Biochemist: The target is very-short-patch-repair endonuclease from Saccharopolyspora: MDGRAESIPESVLRVELNLRGLDPTSQLEVFAEGRFIARVDLAFPAERVAVEYDGHWHAGPEQFRRDEARRLRLNESGWIVIVVTNKHMQTSIDHVVSSIHEALTHRRNGSFN

The starting antibody Fv, its heavy (H:) and light (L:) chains each numbered sequentially, is: VH: QVQLVQSGAEVKKPGSSVKVSCKASGGSLSNDYVSWVRQAPGQGLEWMGWIFPFYGVPNYAQKFQGRVIITADESSNTAYMELNSLKSEDTAVYYCAKYDPEKINLLIYLDRFIFNIWGQGTMVTVSS VL: DIVLTQTPLSLPVSLGDQASISCRSSQSVLKGNGYNYLHWYLQKPGQSPKLLIYKASNRFSGVPDRFSGSGSGTDFTLKISRVEAEDLGVYFCSQNYDPDLVTFGAGTKLELK

Structural biologist: Every structure and outcome here is computed, not measured.

Biochemist: What happens with aspartate in place of H:Phe52 and glutamine in place of H:Leu107?

Structural biologist: H:Phe52 touches the target's His56 and Phe64; H:Leu107 lies against its His88, His95, Val96 and Ser99. Predicted binding is weaker. Aspartate retains only Phe64, while glutamine hydrogen-bonds to His88 but leaves the other three. That pocket may prefer a nonpolar occupant, though either swap could be responsible.

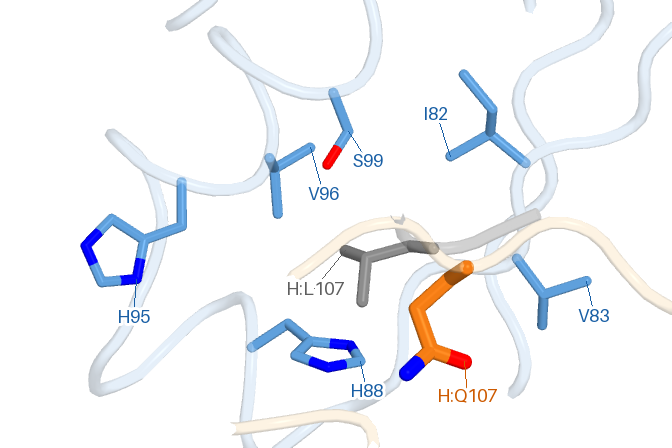
Glutamine in place of H:Leu107 near target His88, His95 and Val96, with the old side chain gray, the new orange and the target blue. Dashes in these pictures mark polar contacts in a single prediction; the text goes by what most predictions agree on, which may be fewer bonds.

Biochemist: And serine in place of H:Phe52, with threonine in place of L:Asn33?

Structural biologist: L:Asn33 touches target Ile80 and bonds backbone to backbone with Asn75. Predicted binding is much stronger, making this the parent. Threonine keeps Ile80, and its backbone bonds to His106. Serine still touches Phe64, which H:Trp50 now reaches too, and H:Tyr55 bonds to Asp54. Both loops may settle better, but this candidate cannot divide the credit.

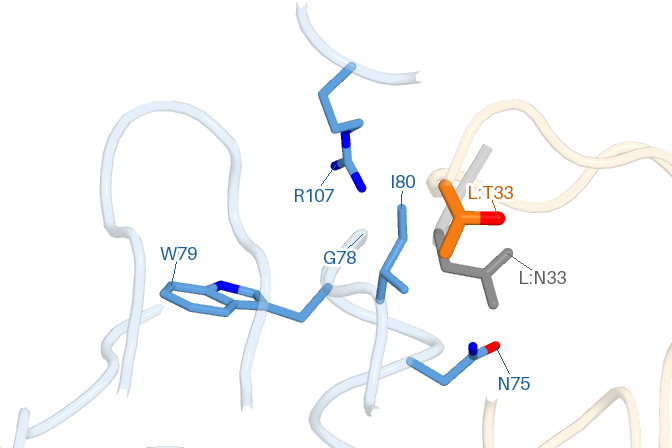
Threonine in place of L:Asn33, near target Asn75 and Ile80.

Biochemist: What about phenylalanine in place of both H:Leu107 and H:Tyr109?

Structural biologist: The leucine sits by target His88 and Val96. The tyrosine hydrogen-bonds to Glu68 and lies against Arg71, Leu72, Val81 and Val83. Predicted binding weakens sharply. Both positions keep their backbone bonds to the target strand, but H:Phe109 has no hydroxyl for Glu68. That loss, or crowding by H:Phe107, could explain it.

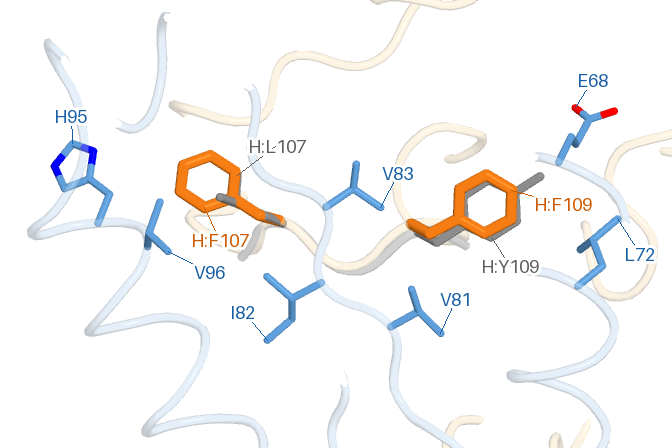
Phenylalanine in place of H:Leu107 and H:Tyr109, near target Glu68, Val83 and Val96.

Biochemist: Proline in place of L:Gly34, and tryptophan in place of L:Tyr97?

Structural biologist: The originals merely graze target His106 and Glu76, respectively. This candidate has much weaker predicted binding. Proline reaches Ile80, Arg107 and Asn113, while tryptophan finds no lasting partner. H:Asn105 and H:Leu107 lose bonds to Ser98 and Ser99, so perhaps the neighboring loops are displaced.

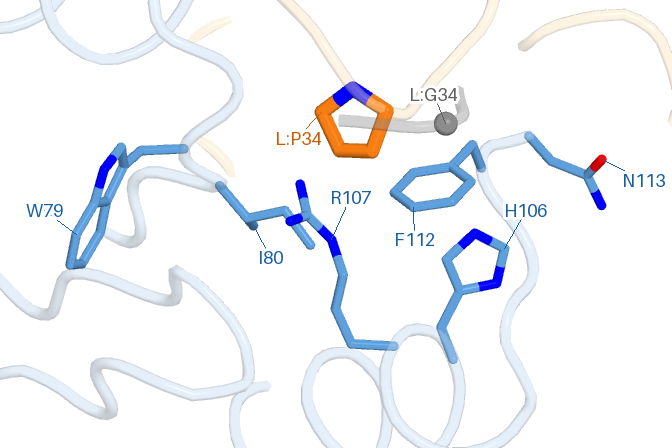
Proline in place of L:Gly34, near target Ile80, Arg107 and Asn113.

Biochemist: Valine in place of L:Lys31, with serine in place of L:Tyr35?

Structural biologist: The lysine bonds to target Asn75 and forms a salt bridge with Glu76; the tyrosine rests on Ile80 and His106. Predicted binding is far weaker. Valine only touches Asn75, and serine trades the ring's contacts for a bond to Phe112's backbone. Losing the charge and losing the ring could both matter.

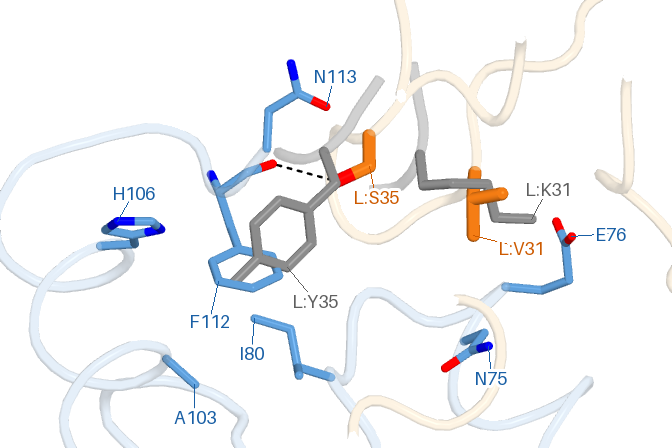
Valine in place of L:Lys31 and serine in place of L:Tyr35, near target Glu76, Ile80 and His106.

Biochemist: Suppose the only swap is phenylalanine in place of L:Tyr35.

Structural biologist: That removes just the hydroxyl from the ring on target Ile80 and His106, and predicted binding is weaker. Both contacts survive, although L:Lys31 loses its bond to Asn75. The hydroxyl seems useful, but the contacts don't show why.

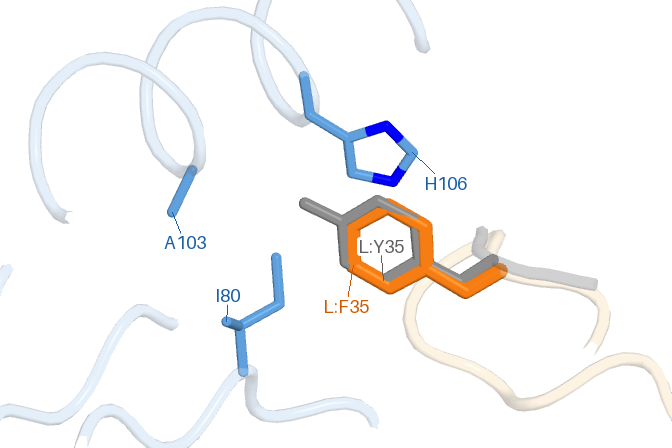
Phenylalanine in place of L:Tyr35, near target Ile80 and His106.

Biochemist: Isoleucine in place of H:Ser52, and lysine in place of H:Asn105?

Structural biologist: The serine touches target Phe64; the asparagine bonds to Ser98 and, through its backbone, Ser99. The pair gives weaker predicted binding. Isoleucine keeps Phe64, and lysine's backbone bonds to His95 and Ser99. H:Tyr55 loses its Asp54 bond, possibly because the added bulk at H:52 shifts the loop.

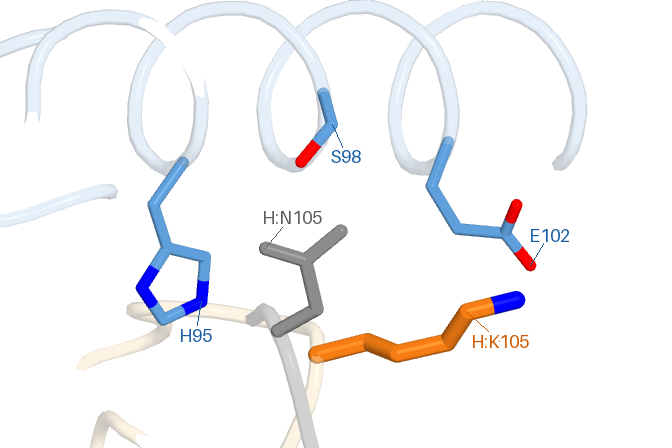
Lysine in place of H:Asn105, near target His95 and Ser98.

Biochemist: How about arginine in place of H:Tyr55 and glycine in place of L:Tyr35?

Structural biologist: H:Tyr55 bonds to target Asp54 and covers His56, Ala59 and Phe64, while L:Tyr35 covers Ile80 and His106. Predicted binding is much weaker, and no reliable pose emerges. Removing two rings from separate patches may leave too little anchoring.

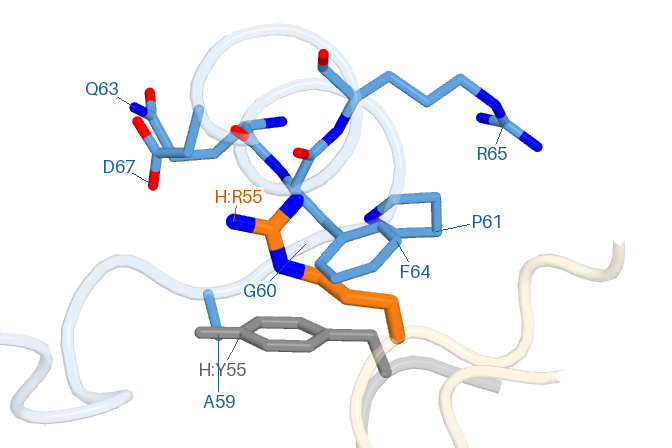
Arginine in place of H:Tyr55, laid onto the parent's pose near target Ala59, Pro61 and Phe64.

Biochemist: Phenylalanine in place of H:Tyr109, now with leucine in place of L:Tyr35?

Structural biologist: These tyrosines supply a bond to target Glu68 and the cover over Ile80 and His106, respectively. Predicted binding falls a long way. The Glu68 bond disappears, and leucine only brushes His106. Both losses probably contribute.

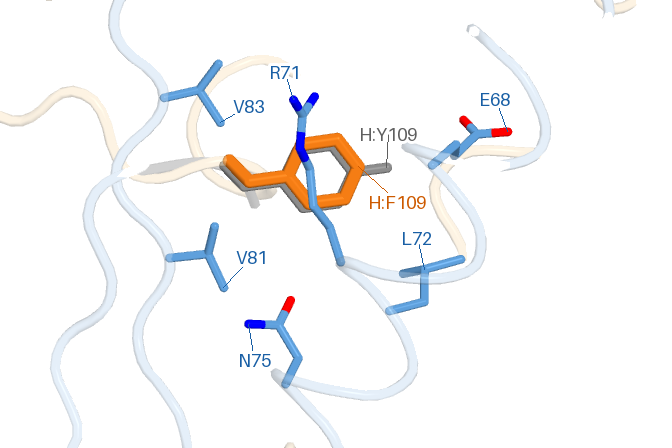
Phenylalanine in place of H:Tyr109, near target Glu68, Arg71 and Leu72.

Biochemist: What does tryptophan in place of H:Tyr55 do alone?

Structural biologist: The tyrosine bonds to target Asp54 and lies over His56, Ala59 and Phe64. Predicted binding is essentially unchanged, so the parent stays. Tryptophan drops the bond but keeps that surface and adds Gly60; broader packing may compensate.

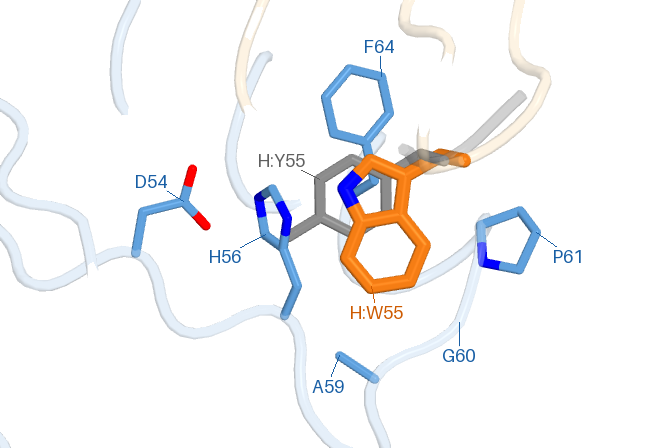
Tryptophan in place of H:Tyr55, near target Asp54, Gly60 and Phe64.

Biochemist: Take methionine in place of H:Trp50, leucine in place of H:Tyr55 and tyrosine in place of H:Arg112.

Structural biologist: The two rings both touch target Phe64, and the arginine bonds to Val83's backbone. The result is far weaker predicted binding. Methionine makes no consistent contact, leucine keeps only Phe64, and tyrosine just skims Val83 and His88. Thinner packing around Phe64 is one plausible cause.

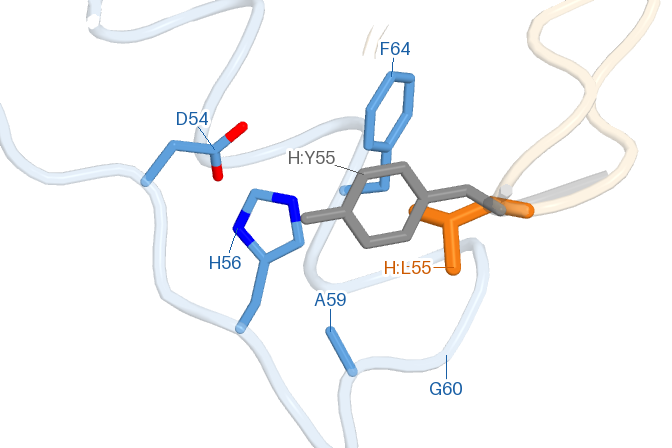
Leucine in place of H:Tyr55, near target His56, Ala59 and Phe64.

Biochemist: And tryptophan in place of H:Tyr109?

Structural biologist: The tyrosine bonds to target Glu68 and sits between that helix and the strand carrying Val81 and Val83. Predicted binding is stronger, and this becomes the parent. Tryptophan keeps all the same partners. Unlike phenylalanine, it can donate a hydrogen bond to Glu68, and its larger ring probably fills the groove better.

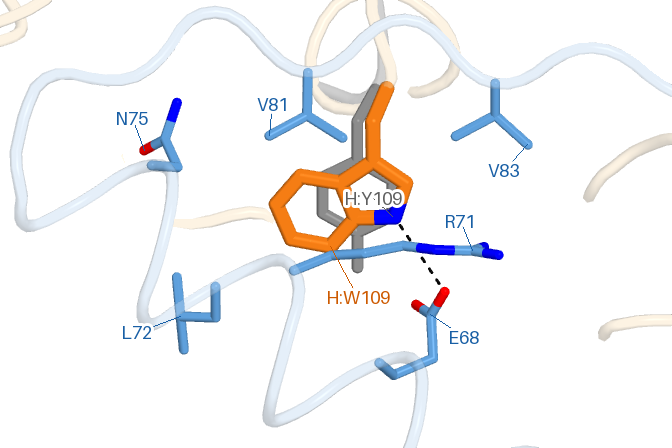
Tryptophan in place of H:Tyr109, near target Glu68, Leu72 and Val81.

Biochemist: Aspartate in place of H:Glu102, isoleucine in place of H:Leu107 and leucine in place of L:Lys31?

Structural biologist: The glutamate grazes target Ser92 and His95, H:Leu107 touches His88, Val96 and Ser99, and the lysine holds Asn75 and Glu76. Predicted binding is much weaker. Aspartate has no stable contact, isoleucine gains Ile82 but loses Ser99, and leucine forms neither of lysine's polar links. Either of those latter swaps looks a likelier cause than the peripheral aspartate.

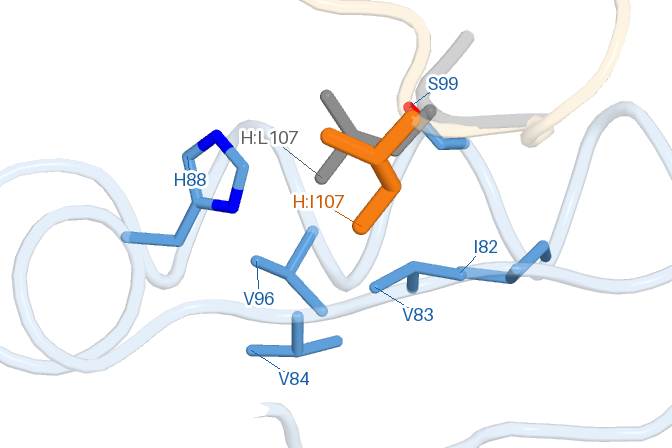
Isoleucine in place of H:Leu107, near target Ile82, Val96 and Ser99.

Biochemist: Lysine in place of H:Phe54, glycine in place of H:Asn105 and aspartate in place of H:Leu106?

Structural biologist: The phenylalanine touches target His56 and Ala59, the asparagine now bonds to Ser98 and Glu102, and the leucine lies on Ser99 and Glu102. Predicted binding grows stronger, and all three swaps pass into the parent. Lysine and aspartate make only glancing contact, while glycine's backbone bonds to His95 and Ser99. Glycine may let the loop sit closer, but lysine made those bonds too, so contacts alone don't explain the gain.

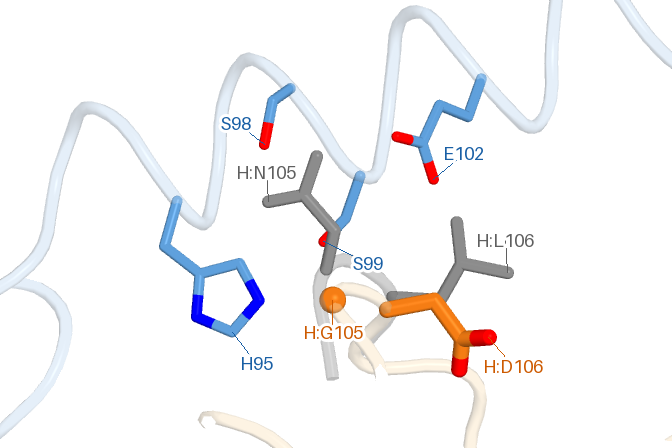
Glycine in place of H:Asn105 and aspartate in place of H:Leu106, near target His95, Ser99 and Glu102.

Biochemist: What of aspartate in place of H:Tyr33 and leucine in place of H:Val57?

Structural biologist: The tyrosine touches target Phe64 and bonds to Glu68; the valine meets Pro61, Phe64 and Arg65. Predicted binding stays about level, and the parent stands. Aspartate loses steady contact and leucine gives up Arg65, while H:Glu102 gains a bond to Ser92. The tyrosine may be dispensable, or other changes may offset its loss.

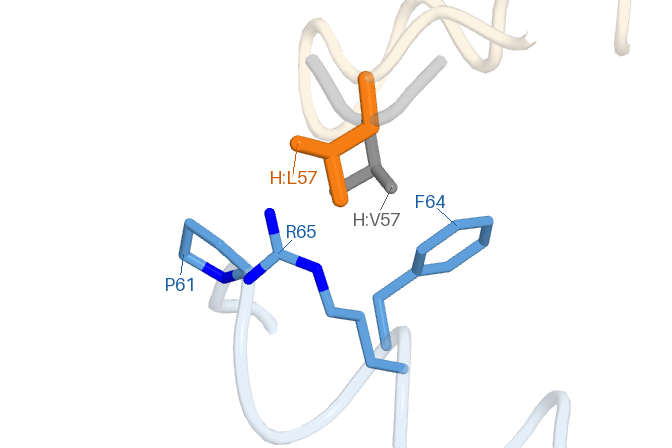
Leucine in place of H:Val57, near target Pro61, Phe64 and Arg65.

Biochemist: And asparagine back in place of L:Thr33?

Structural biologist: The threonine touches target Ile80, with its backbone bonded to His106. Predicted binding is weaker. Asparagine keeps Ile80 but exchanges His106 for a bond to Asn75, which L:Lys31 stops bonding to. This isolates a preference for threonine, perhaps because its branched side chain positions the loop better.

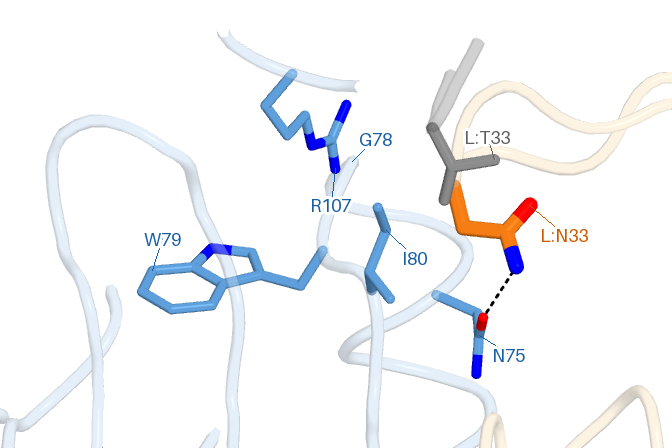
Asparagine in place of L:Thr33, near target Asn75 and Ile80.

Biochemist: Which design comes out best overall?

Structural biologist: The parent carrying H:Ser52, H:Lys54, H:Gly105, H:Asp106, H:Trp109 and L:Thr33. Its pose is confidently modelled, and its predicted binding is far stronger than the starting design's: VH: QVQLVQSGAEVKKPGSSVKVSCKASGGSLSNDYVSWVRQAPGQGLEWMGWISPKYGVPNYAQKFQGRVIITADESSNTAYMELNSLKSEDTAVYYCAKYDPEKIGDLIWLDRFIFNIWGQGTMVTVSS VL: DIVLTQTPLSLPVSLGDQASISCRSSQSVLKGTGYNYLHWYLQKPGQSPKLLIYKASNRFSGVPDRFSGSGSGTDFTLKISRVEAEDLGVYFCSQNYDPDLVTFGAGTKLELK

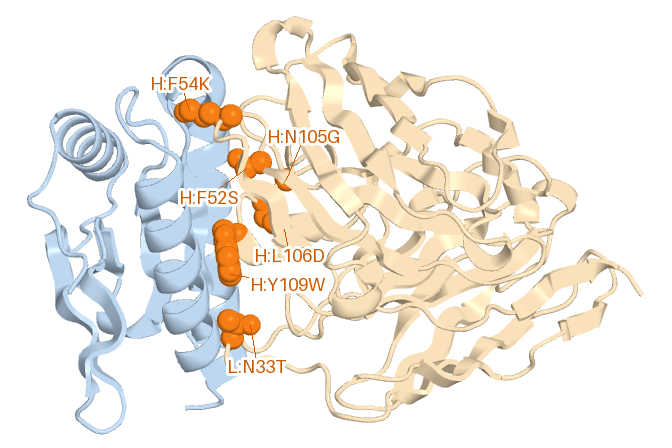
The final complex, with the target pale blue, the binder pale orange and side chains differing from the start as orange spheres.

Biochemist: So what does this target want from a binder?

Structural biologist: The predictions favor a heavy-chain loop whose backbone pairs with target Val81 and Val83, with leucine at H:107 beside His88 and Val96, and a large aromatic hydrogen-bond donor at H:109 for Glu68. Around Phe64, they favor tyrosine or tryptophan at H:55 and, less certainly, tryptophan at H:50 and serine at H:52. Over Ile80 and His106, they favor L:Thr33 and L:Tyr35, hydroxyl included, with L:Lys31 reaching toward Asn75 and Glu76.

They disfavor asparagine at L:33 and phenylalanine at L:35. On evidence from combined swaps only, they also argue against phenylalanine at H:109, replacing H:Leu107, nonpolar residues at L:31, proline at L:34, and removing the ring at H:55 or L:35.